A binder for this site on the DUF1934 domain-containing protein from Erysipelotrichaceae had to solve two chemical problems at once. The strands and loops presented hydrophobic side chains, which tend to gain from burial, but among them lay glutamates, which are costly to take out of water without a polar partner. The binder was a nanobody, and each variant of it was compared with the running best. All structures and effects on binding described here were computed, and none was measured.

Target sequence: MKRHVQLIELASNKKTFDKEAEVHAVGKAGLEIIMENPEAAGREIWKIFEDSALIDSLYENSIRMIIRKGHPLRMLIRTEFGDMEMEADLIRYECIHQNHQTRAILEYSIPESDEIIGFELKIL

Starting nanobody sequence: QLQLVESGGGLVQAGGSMRLSCAASRNIILYVMGWHRQAPGKQRELVAKIGFDRISYADSVKGRFTISRDNTKNTVYLQMNSLKVEDTAVYYCAAEGLRFLDKYWGQGTQVTVSS

Predicted starting complex, target first:
């Protein structure tokens, strides 16, 4: 079913998605959010659960992020210029359901970098 | 915000060699890096791209140019050999993010090949 979804890059406060998206129930207490981005010829598919998430960013290149609370963030990256698997430091993952809204918060850092990368997904 | 600064350009005689560098302000491990060039009166064109384990070159530079990267120094290089007058252009470093198609450009460095 369609719901209004916002995807916010936390460092910049930039909304990288702010429109209707398909939201589906997945398994026990999970949600799948499908964010089409035709201007970038791609999409974001977020499967979010209380303590875990699977995030696919599918553009010309693709990243799959595998998130489990208490574990390193695992990234599977595919490009026409090669593939890579790596781990990042998972700083924060939260999935909060309140007032008929859902918020998912993800923060992580790349080893050997002082940059923190973060996103907030809101289902309104 | 990723910032890119090119260096190493200048004047070189045909048949000579030159090495360009691109310093990134942040870690580049999650970027496909590349070099583009724009000659006077022409559209900007791709010269080379480098990802993780694969490299692509424009046909006009194959066998003469070599792209490489050093992720520990956040730097990308373009080694240019057997230079031709037709290689005269402003050379731009580019970084392509893997998510949301983010793309970043340097301000360019002039390469002039004299006969």
């Amino acid at each position: 079913m369609k719901r209004h979804v916002q995807l916010i890059e936390l460092a910049s406060n930039k909304k990288t998605f702010d429109k209707e998206a398909e939201v589906h129930a997945v398994g026990k207490a999970g949600l799948e959010i499908i964010m089409e981005n035709p201007e970038a010829a791609g999409r974001e598919i977020w499967k979010i659960f209380e303590d875990s998430a699977l995030i696919d960013s599918l553009y010309e290149n693709s990243i799959r992020m595998i998130i489990r609370k208490g574990h390193p963030l695992r990234m599977l990256i595919r490009t026409e210029f090669g593939d890579m698997e790596m781990e990042a430091d998972l700083i924060r993952y939260e999935c909060i359901h309140q007032n008929h809204q859902t918020r998912a918060i993800l923060e992580y850092s790349i080893p050997e970098s002082d940059e923190i990368i973060g996103f907030e997904l809101k289902i309104l | 915000q990723l910032q890119l600064v090119e260096s190493g350009g200048g004047l070189v005689q045909a048949g000579g060699s030159m090495r360009l560098s691109c310093a990134a302000s942040r870690n580049i491990i999650l970027y496909v890096m590349g070099w583009h060039r724009q000659a006077p009166g022409k559209q900007r064109e791709l010269v080379a791209k480098i990802g993780f384990d694969r490299i692509s070159y424009a046909d006009s530079v194959k066998g003469r140019f070599t792209i490489s990267r050093d992720n520990t120094k956040n730097t990308v290089y373009l080694q240019m050999n057997s230079l031709k007058v037709e290689d005269t252009a402003v050379y731009y470093c580019a970084a392509e993010g893997l998510r949301f198609l983010d793309k970043y450009w340097g301000q360019g460095t002039q390469v002039t090949v004299s006969s």

Numbering ran sequentially along each chain, without an antibody scheme. At the start, the nanobody's first binding loop, CDR1, lay against target Ile110, Ser113 and Glu115. CDR2 gathered around target Phe81, and CDR3 reached across strands bearing target Leu7, Ile63 and Phe119.

Replacing arginine 99 with tryptophan in CDR3 decreased predicted affinity. The arginine had rested against target Ser57 and Phe119, whereas the variant could not be placed reliably on the target. A rigid indole may have fitted poorly where a flexible chain had lain, but there were no trustworthy new contacts to confirm this.

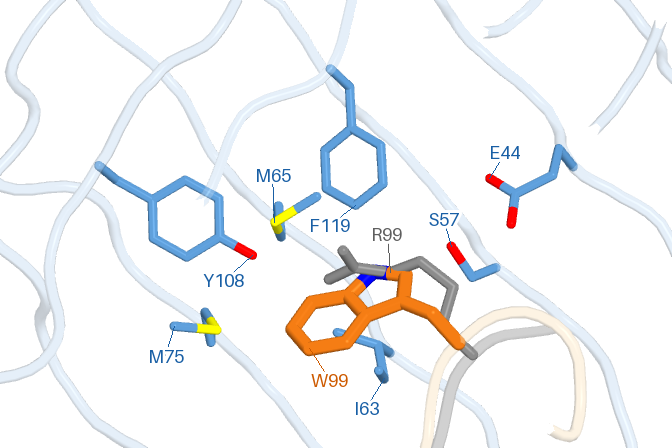
Arginine 99 to tryptophan near target Glu44, Ser57 and Phe119, with the old side chain in gray, the new one in orange and target residues in blue. Only one of the repeated predictions is pictured each time, with dashes for its possible hydrogen bonds; some don't hold up in repeat predictions, and the text doesn't count them.

Two CDR3 replacements made together, phenylalanine 100 to isoleucine and leucine 101 to phenylalanine, came out behind in the prediction. Binder Phe100 had touched target Leu7, Thr16, Glu44, Tyr59 and Phe119, while binder Leu101 had met target Ala40. No dependable bound arrangement emerged for the variant. Losing the first ring, adding the second, or both could have been responsible.

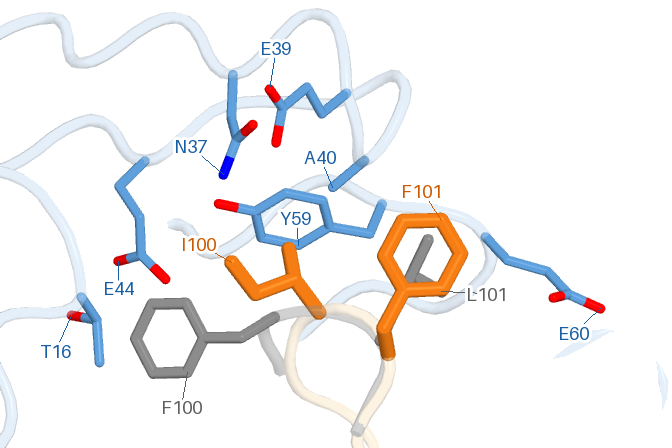
Phenylalanine 100 to isoleucine and leucine 101 to phenylalanine, with target Thr16, Ala40, Glu44 and Tyr59.

Serine 56 to lysine, in CDR2, left predicted affinity about the same, and the start remained the running best. The lysine kept the serine's contact with target Phe81 and added a salt bridge to target Glu80, while a few CDR3 contacts changed. An exposed ion pair often does little more than repay the cost of partly dehydrating its charges, which may have been the case here.

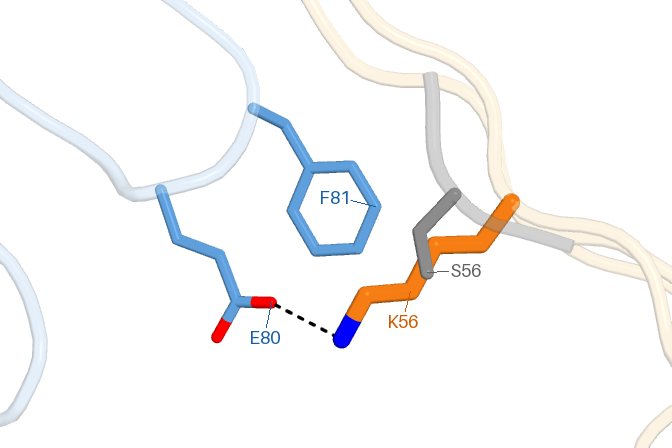
Serine 56 to lysine beside target Glu80 and Phe81.

Asparagine 27 to glutamine in CDR1, combined with leucine 101 to serine in CDR3, gave a predicted gain, and both were carried forward. The asparagine had lain against target Ser113, whereas the glutamine only grazed target Ser113, Glu115 and Ile117. The serine preserved the leucine's contact with target Ala40 and added a hydrogen bond to its backbone. Binder Arg99 also picked up target Ile63. A small hydroxyl group plausibly suited an accessible stretch of backbone, but neither replacement was tested alone, so neither could be given the credit.

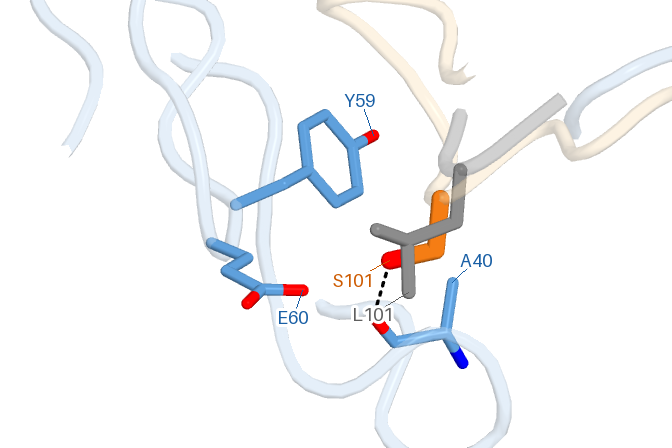
Leucine 101 to serine with target Ala40, Tyr59 and Glu60.

Predicted affinity increased with valine 32 to isoleucine in CDR1, and this variant became the running best. Both side chains sat against target Thr79 and Phe81. Isoleucine retains valine's branching and adds one carbon, so it probably filled the same space more completely.

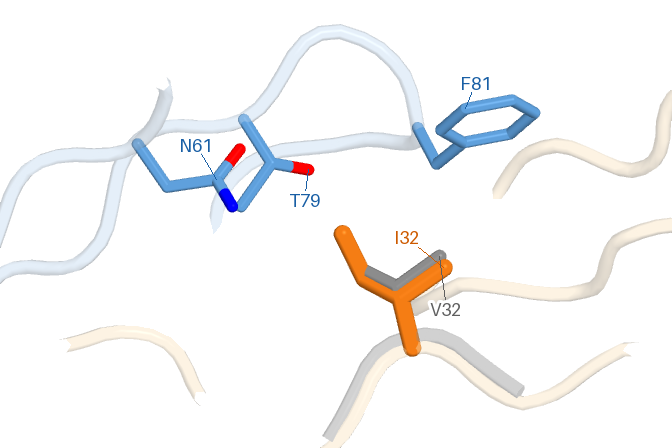
Valine 32 to isoleucine near target Asn61, Thr79 and Phe81.

A variant pairing arginine 26 to histidine in CDR1 with aspartate 53 to histidine in CDR2 came out about level in the prediction and was not kept. Binder His26 still touched target Glu115 but lacked the arginine's salt bridge to it. At binder position 53, a main-chain hydrogen bond with target Phe81 gave way to contact with target Gly82. Both changes may have been harmless, or one may have offset the other.

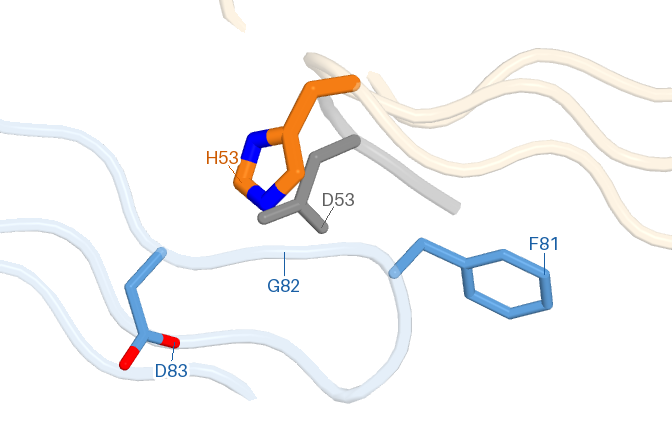
Aspartate 53 to histidine alongside target Phe81, Gly82 and Asp83.

Arginine 26 to isoleucine, made alone, was expected to hurt binding. Contact with target Glu115 survived, but the salt bridge disappeared. Because the histidine variant had lost that bridge without a net penalty, charge was perhaps only part of the explanation. Histidine remains polar, whereas isoleucine set plain hydrocarbon beside a carboxylate. The arginine stayed.

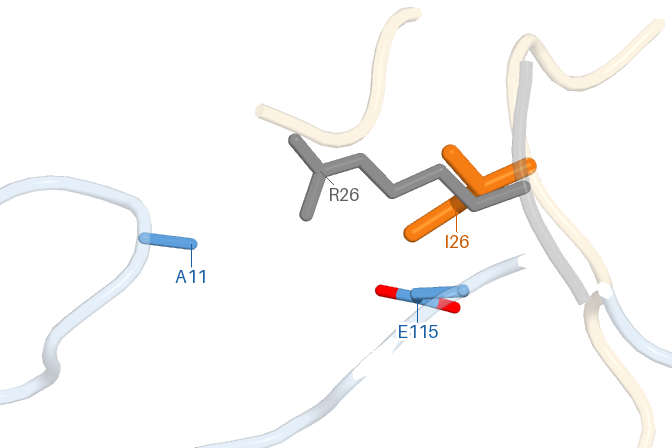
Arginine 26 to isoleucine with target Ala11 and Glu115.

Aspartate 102 to glutamate, in CDR3, made no appreciable difference to predicted affinity and was not adopted. The aspartate had only brushed target Lys14, and the longer glutamate found no lasting partner. Although binder Arg26 gained a salt bridge to target Glu9 elsewhere, position 102 itself appeared to be peripheral.

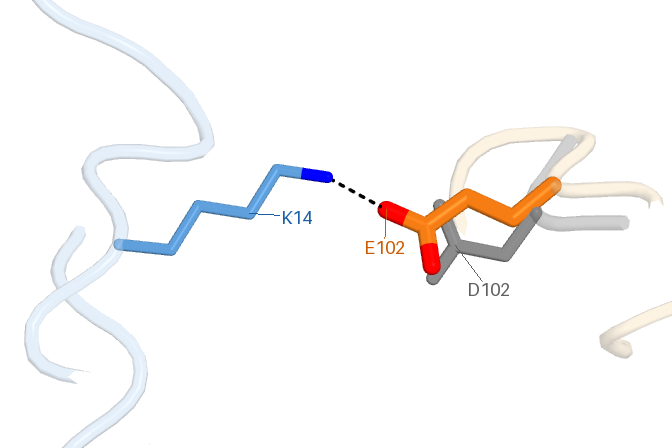
Aspartate 102 to glutamate near target Lys14.

With leucine 98 to tyrosine in CDR3, predicted affinity was lower. The leucine had nestled among target Asn61, Ile63 and Ile77, and of these the tyrosine retained only Ile63. Binder Phe52 gained contact with target Asp83, but binder Ile29 left target Ile110, and the hydrogen bonds from binder Arg99 to target Ser57 and from binder Ser101 to target Ala40 were lost. The longer, flat side chain seemed to fit badly enough to disturb other parts of the interface.

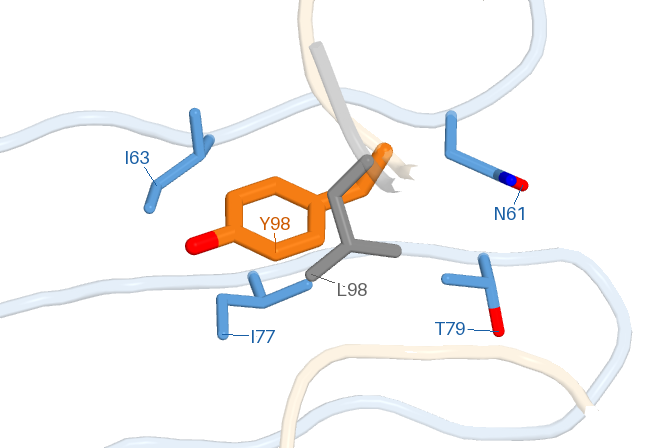
Leucine 98 to tyrosine among target Asn61, Ile63, Ile77 and Thr79.

Serine 56 to lysine, now made on a running best carrying Gln27, Ile32 and Ser101, came out ahead in the prediction and was kept. The local contacts did not explain this: the serine had leaned on target Phe81, and the lysine made only glancing contact with target Glu80 and Phe81. Farther away, binder Arg26 gained a salt bridge to target Glu9 and binder Gln27 settled against target Glu115 and Ile117, while binder Phe52, Arg54 and Arg99 lost hydrogen bonds. The earlier neutral result suggested that a replacement's value could depend on the surrounding sequence.

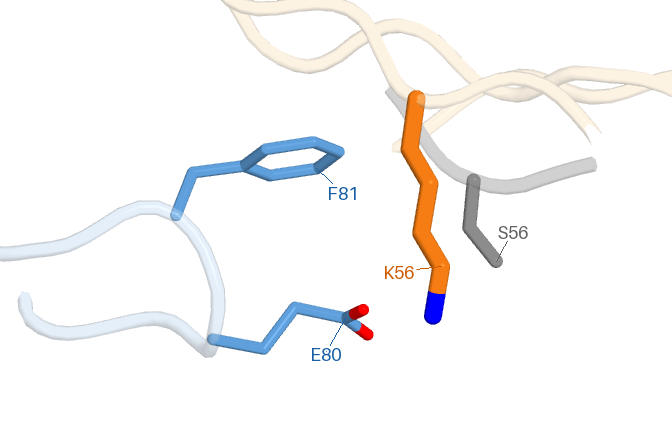
Serine 56 to lysine with target Glu80 and Phe81.

Phenylalanine 100 to serine caused a large predicted loss. The CDR3 ring had covered target Leu7, Thr16, Glu44 and Phe119, and the residue's backbone had formed a hydrogen bond to target Ser57. Serine merely skimmed target Tyr59. Binder Arg99 regained its hydrogen bond to target Ser57, but binder Lys49 lost target Glu80 and binder Phe52 lost target Met86. A small polar group presumably could not replace so much buried surface, a reading consistent with the earlier variant that carried isoleucine here.

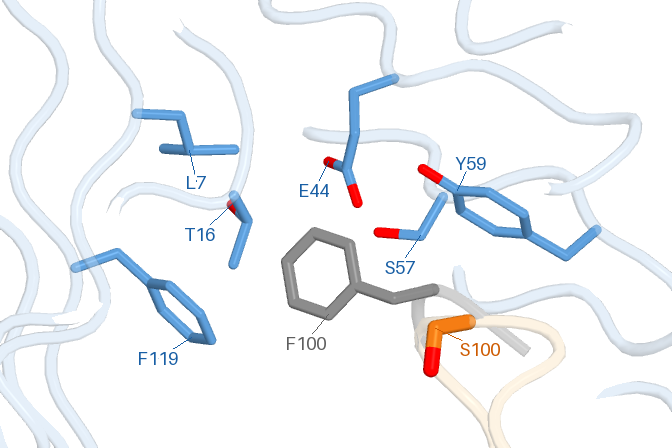
Phenylalanine 100 to serine amid target Leu7, Thr16, Glu44, Ser57, Tyr59 and Phe119.

Lysine 49 to leucine and isoleucine 55 to leucine, both in CDR2, together came out far behind in the prediction. The lysine had touched target Glu80 and Phe81 and formed a salt bridge with the glutamate. Its replacement met target Thr79 and Met84 instead, and binder position 55 lost its faint contact with target Phe81. The whole nanobody shifted, bringing its Leu46 onto target Glu80 and Phe81 and breaking the bridges from its Arg26 to target Glu9 and Glu115. The lysine may have helped to fix the orientation, although the paired replacements left the cause unresolved.

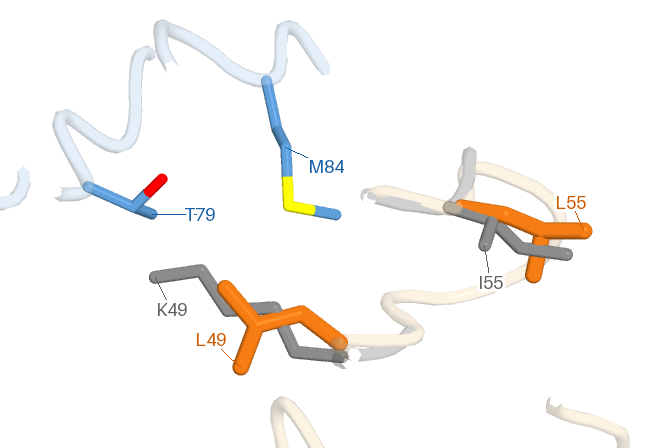
Lysine 49 to leucine and isoleucine 55 to leucine near target Thr79 and Met84, with the old binder superimposed on the new pose.

Glutamate 96 to proline, in CDR3, decreased predicted affinity sharply. The glutamate had sat near the like charge of target Glu60, but it had also formed a hydrogen bond to target Asn61. Proline made no persistent contact, and binder Arg99 lost touch with target Met65. Proline lacks an amide hydrogen and restricts backbone angles, so distortion at the base of the loop may have outweighed any relief from repulsion.

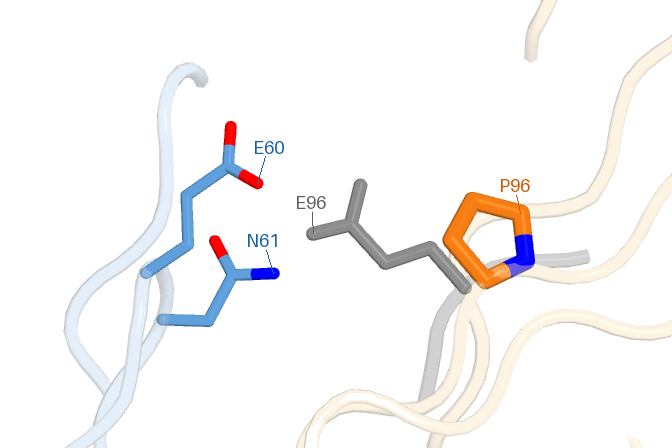
Glutamate 96 to proline beside target Glu60 and Asn61.

Glycine 51 to leucine, in CDR2, was expected to help and entered the running best. Glycine had scarcely reached target Phe81, whereas leucine lay against target Thr79, Phe81 and Met84. Binder Lys56 also gained a hydrogen bond to the backbone of target Glu80. The likely benefit was that a nonpolar side chain now occupied vacant space over a largely hydrophobic patch.

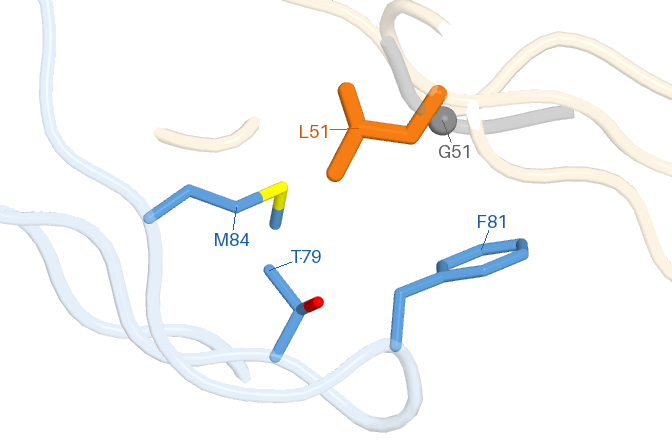
Glycine 51 to leucine with target Thr79, Phe81 and Met84.

Changing that leucine 51 to methionine left predicted affinity essentially unchanged, so leucine stayed. Methionine held on to target Phe81 and Met84 but not target Thr79. Elsewhere, binder Glu96 approached the like charge of target Glu80, and binder Phe100 lost its backbone hydrogen bond to target Ser57. The patch apparently accepted either hydrophobic side chain.

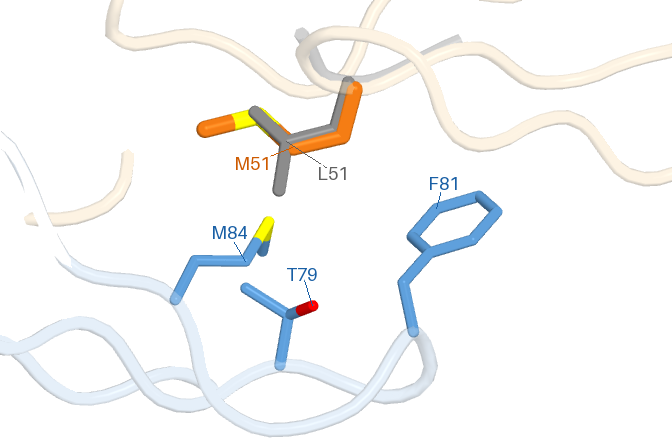
Leucine 51 to methionine with target Thr79, Phe81 and Met84.

Glutamate 96 to glutamine together with phenylalanine 100 to tyrosine brought neither a clear predicted gain nor a loss, and the running best stood. Glutamine formed a hydrogen bond to target Glu60 in place of the charge repulsion, but gave up the bond to target Asn61. Tyrosine touched target Glu44 and Tyr59 and hydrogen-bonded to the former, while losing target Leu7 and Phe119. Neighboring CDR3 contacts also rearranged. New polar bonds may have balanced lost packing. The result also suggested that proline's penalty at position 96 had involved more than the missing bond to target Asn61.

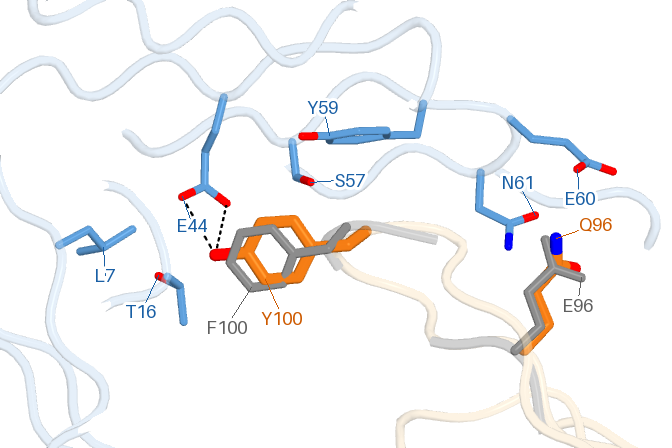
Glutamate 96 to glutamine and phenylalanine 100 to tyrosine, with target Leu7, Glu44, Tyr59, Glu60 and Asn61.

The best design overall combined asparagine 27 to glutamine, valine 32 to isoleucine, glycine 51 to leucine, serine 56 to lysine and leucine 101 to serine. Its predicted affinity was far higher than that of the start, and its interface was modelled with confidence.

Final nanobody sequence: QLQLVESGGGLVQAGGSMRLSCAASRQIILYIMGWHRQAPGKQRELVAKILFDRIKYADSVKGRFTISRDNTKNTVYLQMNSLKVEDTAVYYCAAEGLRFSDKYWGQGTQVTVSS

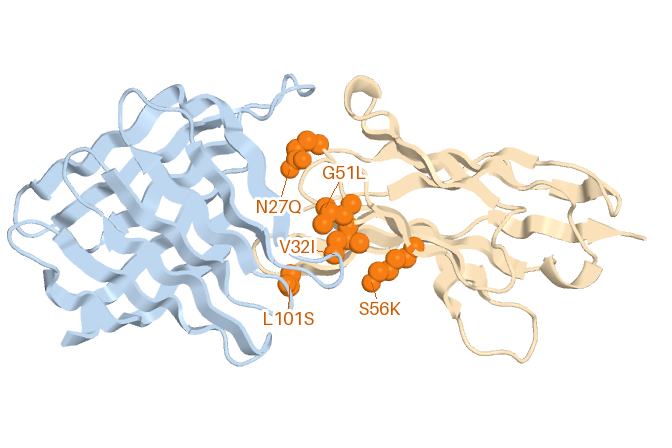
The whole final complex, with the target in pale blue, the binder in pale orange and the side chains that differ from the start as orange spheres.

The predictions favored well-fitted nonpolar side chains in two regions. Around target Phe81, they preferred isoleucine at binder position 32 and leucine or methionine at 51, with binder Phe52 covering target Ile77, Met84 and Met86 nearby. Over the strands, they favored leucine at binder position 98, arginine at 99 and an aromatic ring at 100. In the final model, that arginine both lay along hydrophobic residues and paired with target Glu44.

Around this packing, the favored design answered acidic groups with positive charge: binder Arg26 paired with target Glu9 and Glu115, and binder Lys49 and Lys56 with target Glu80. Binder position 96 suited a polar residue able to form hydrogen bonds, while binder Gln27 and Ser101 were supported only as a pair. Within the binder, the predictions argued against bulky rings at 98 or 99, a small side chain at 100, proline at 96, isoleucine at 26, and leucines introduced together at 49 and 55.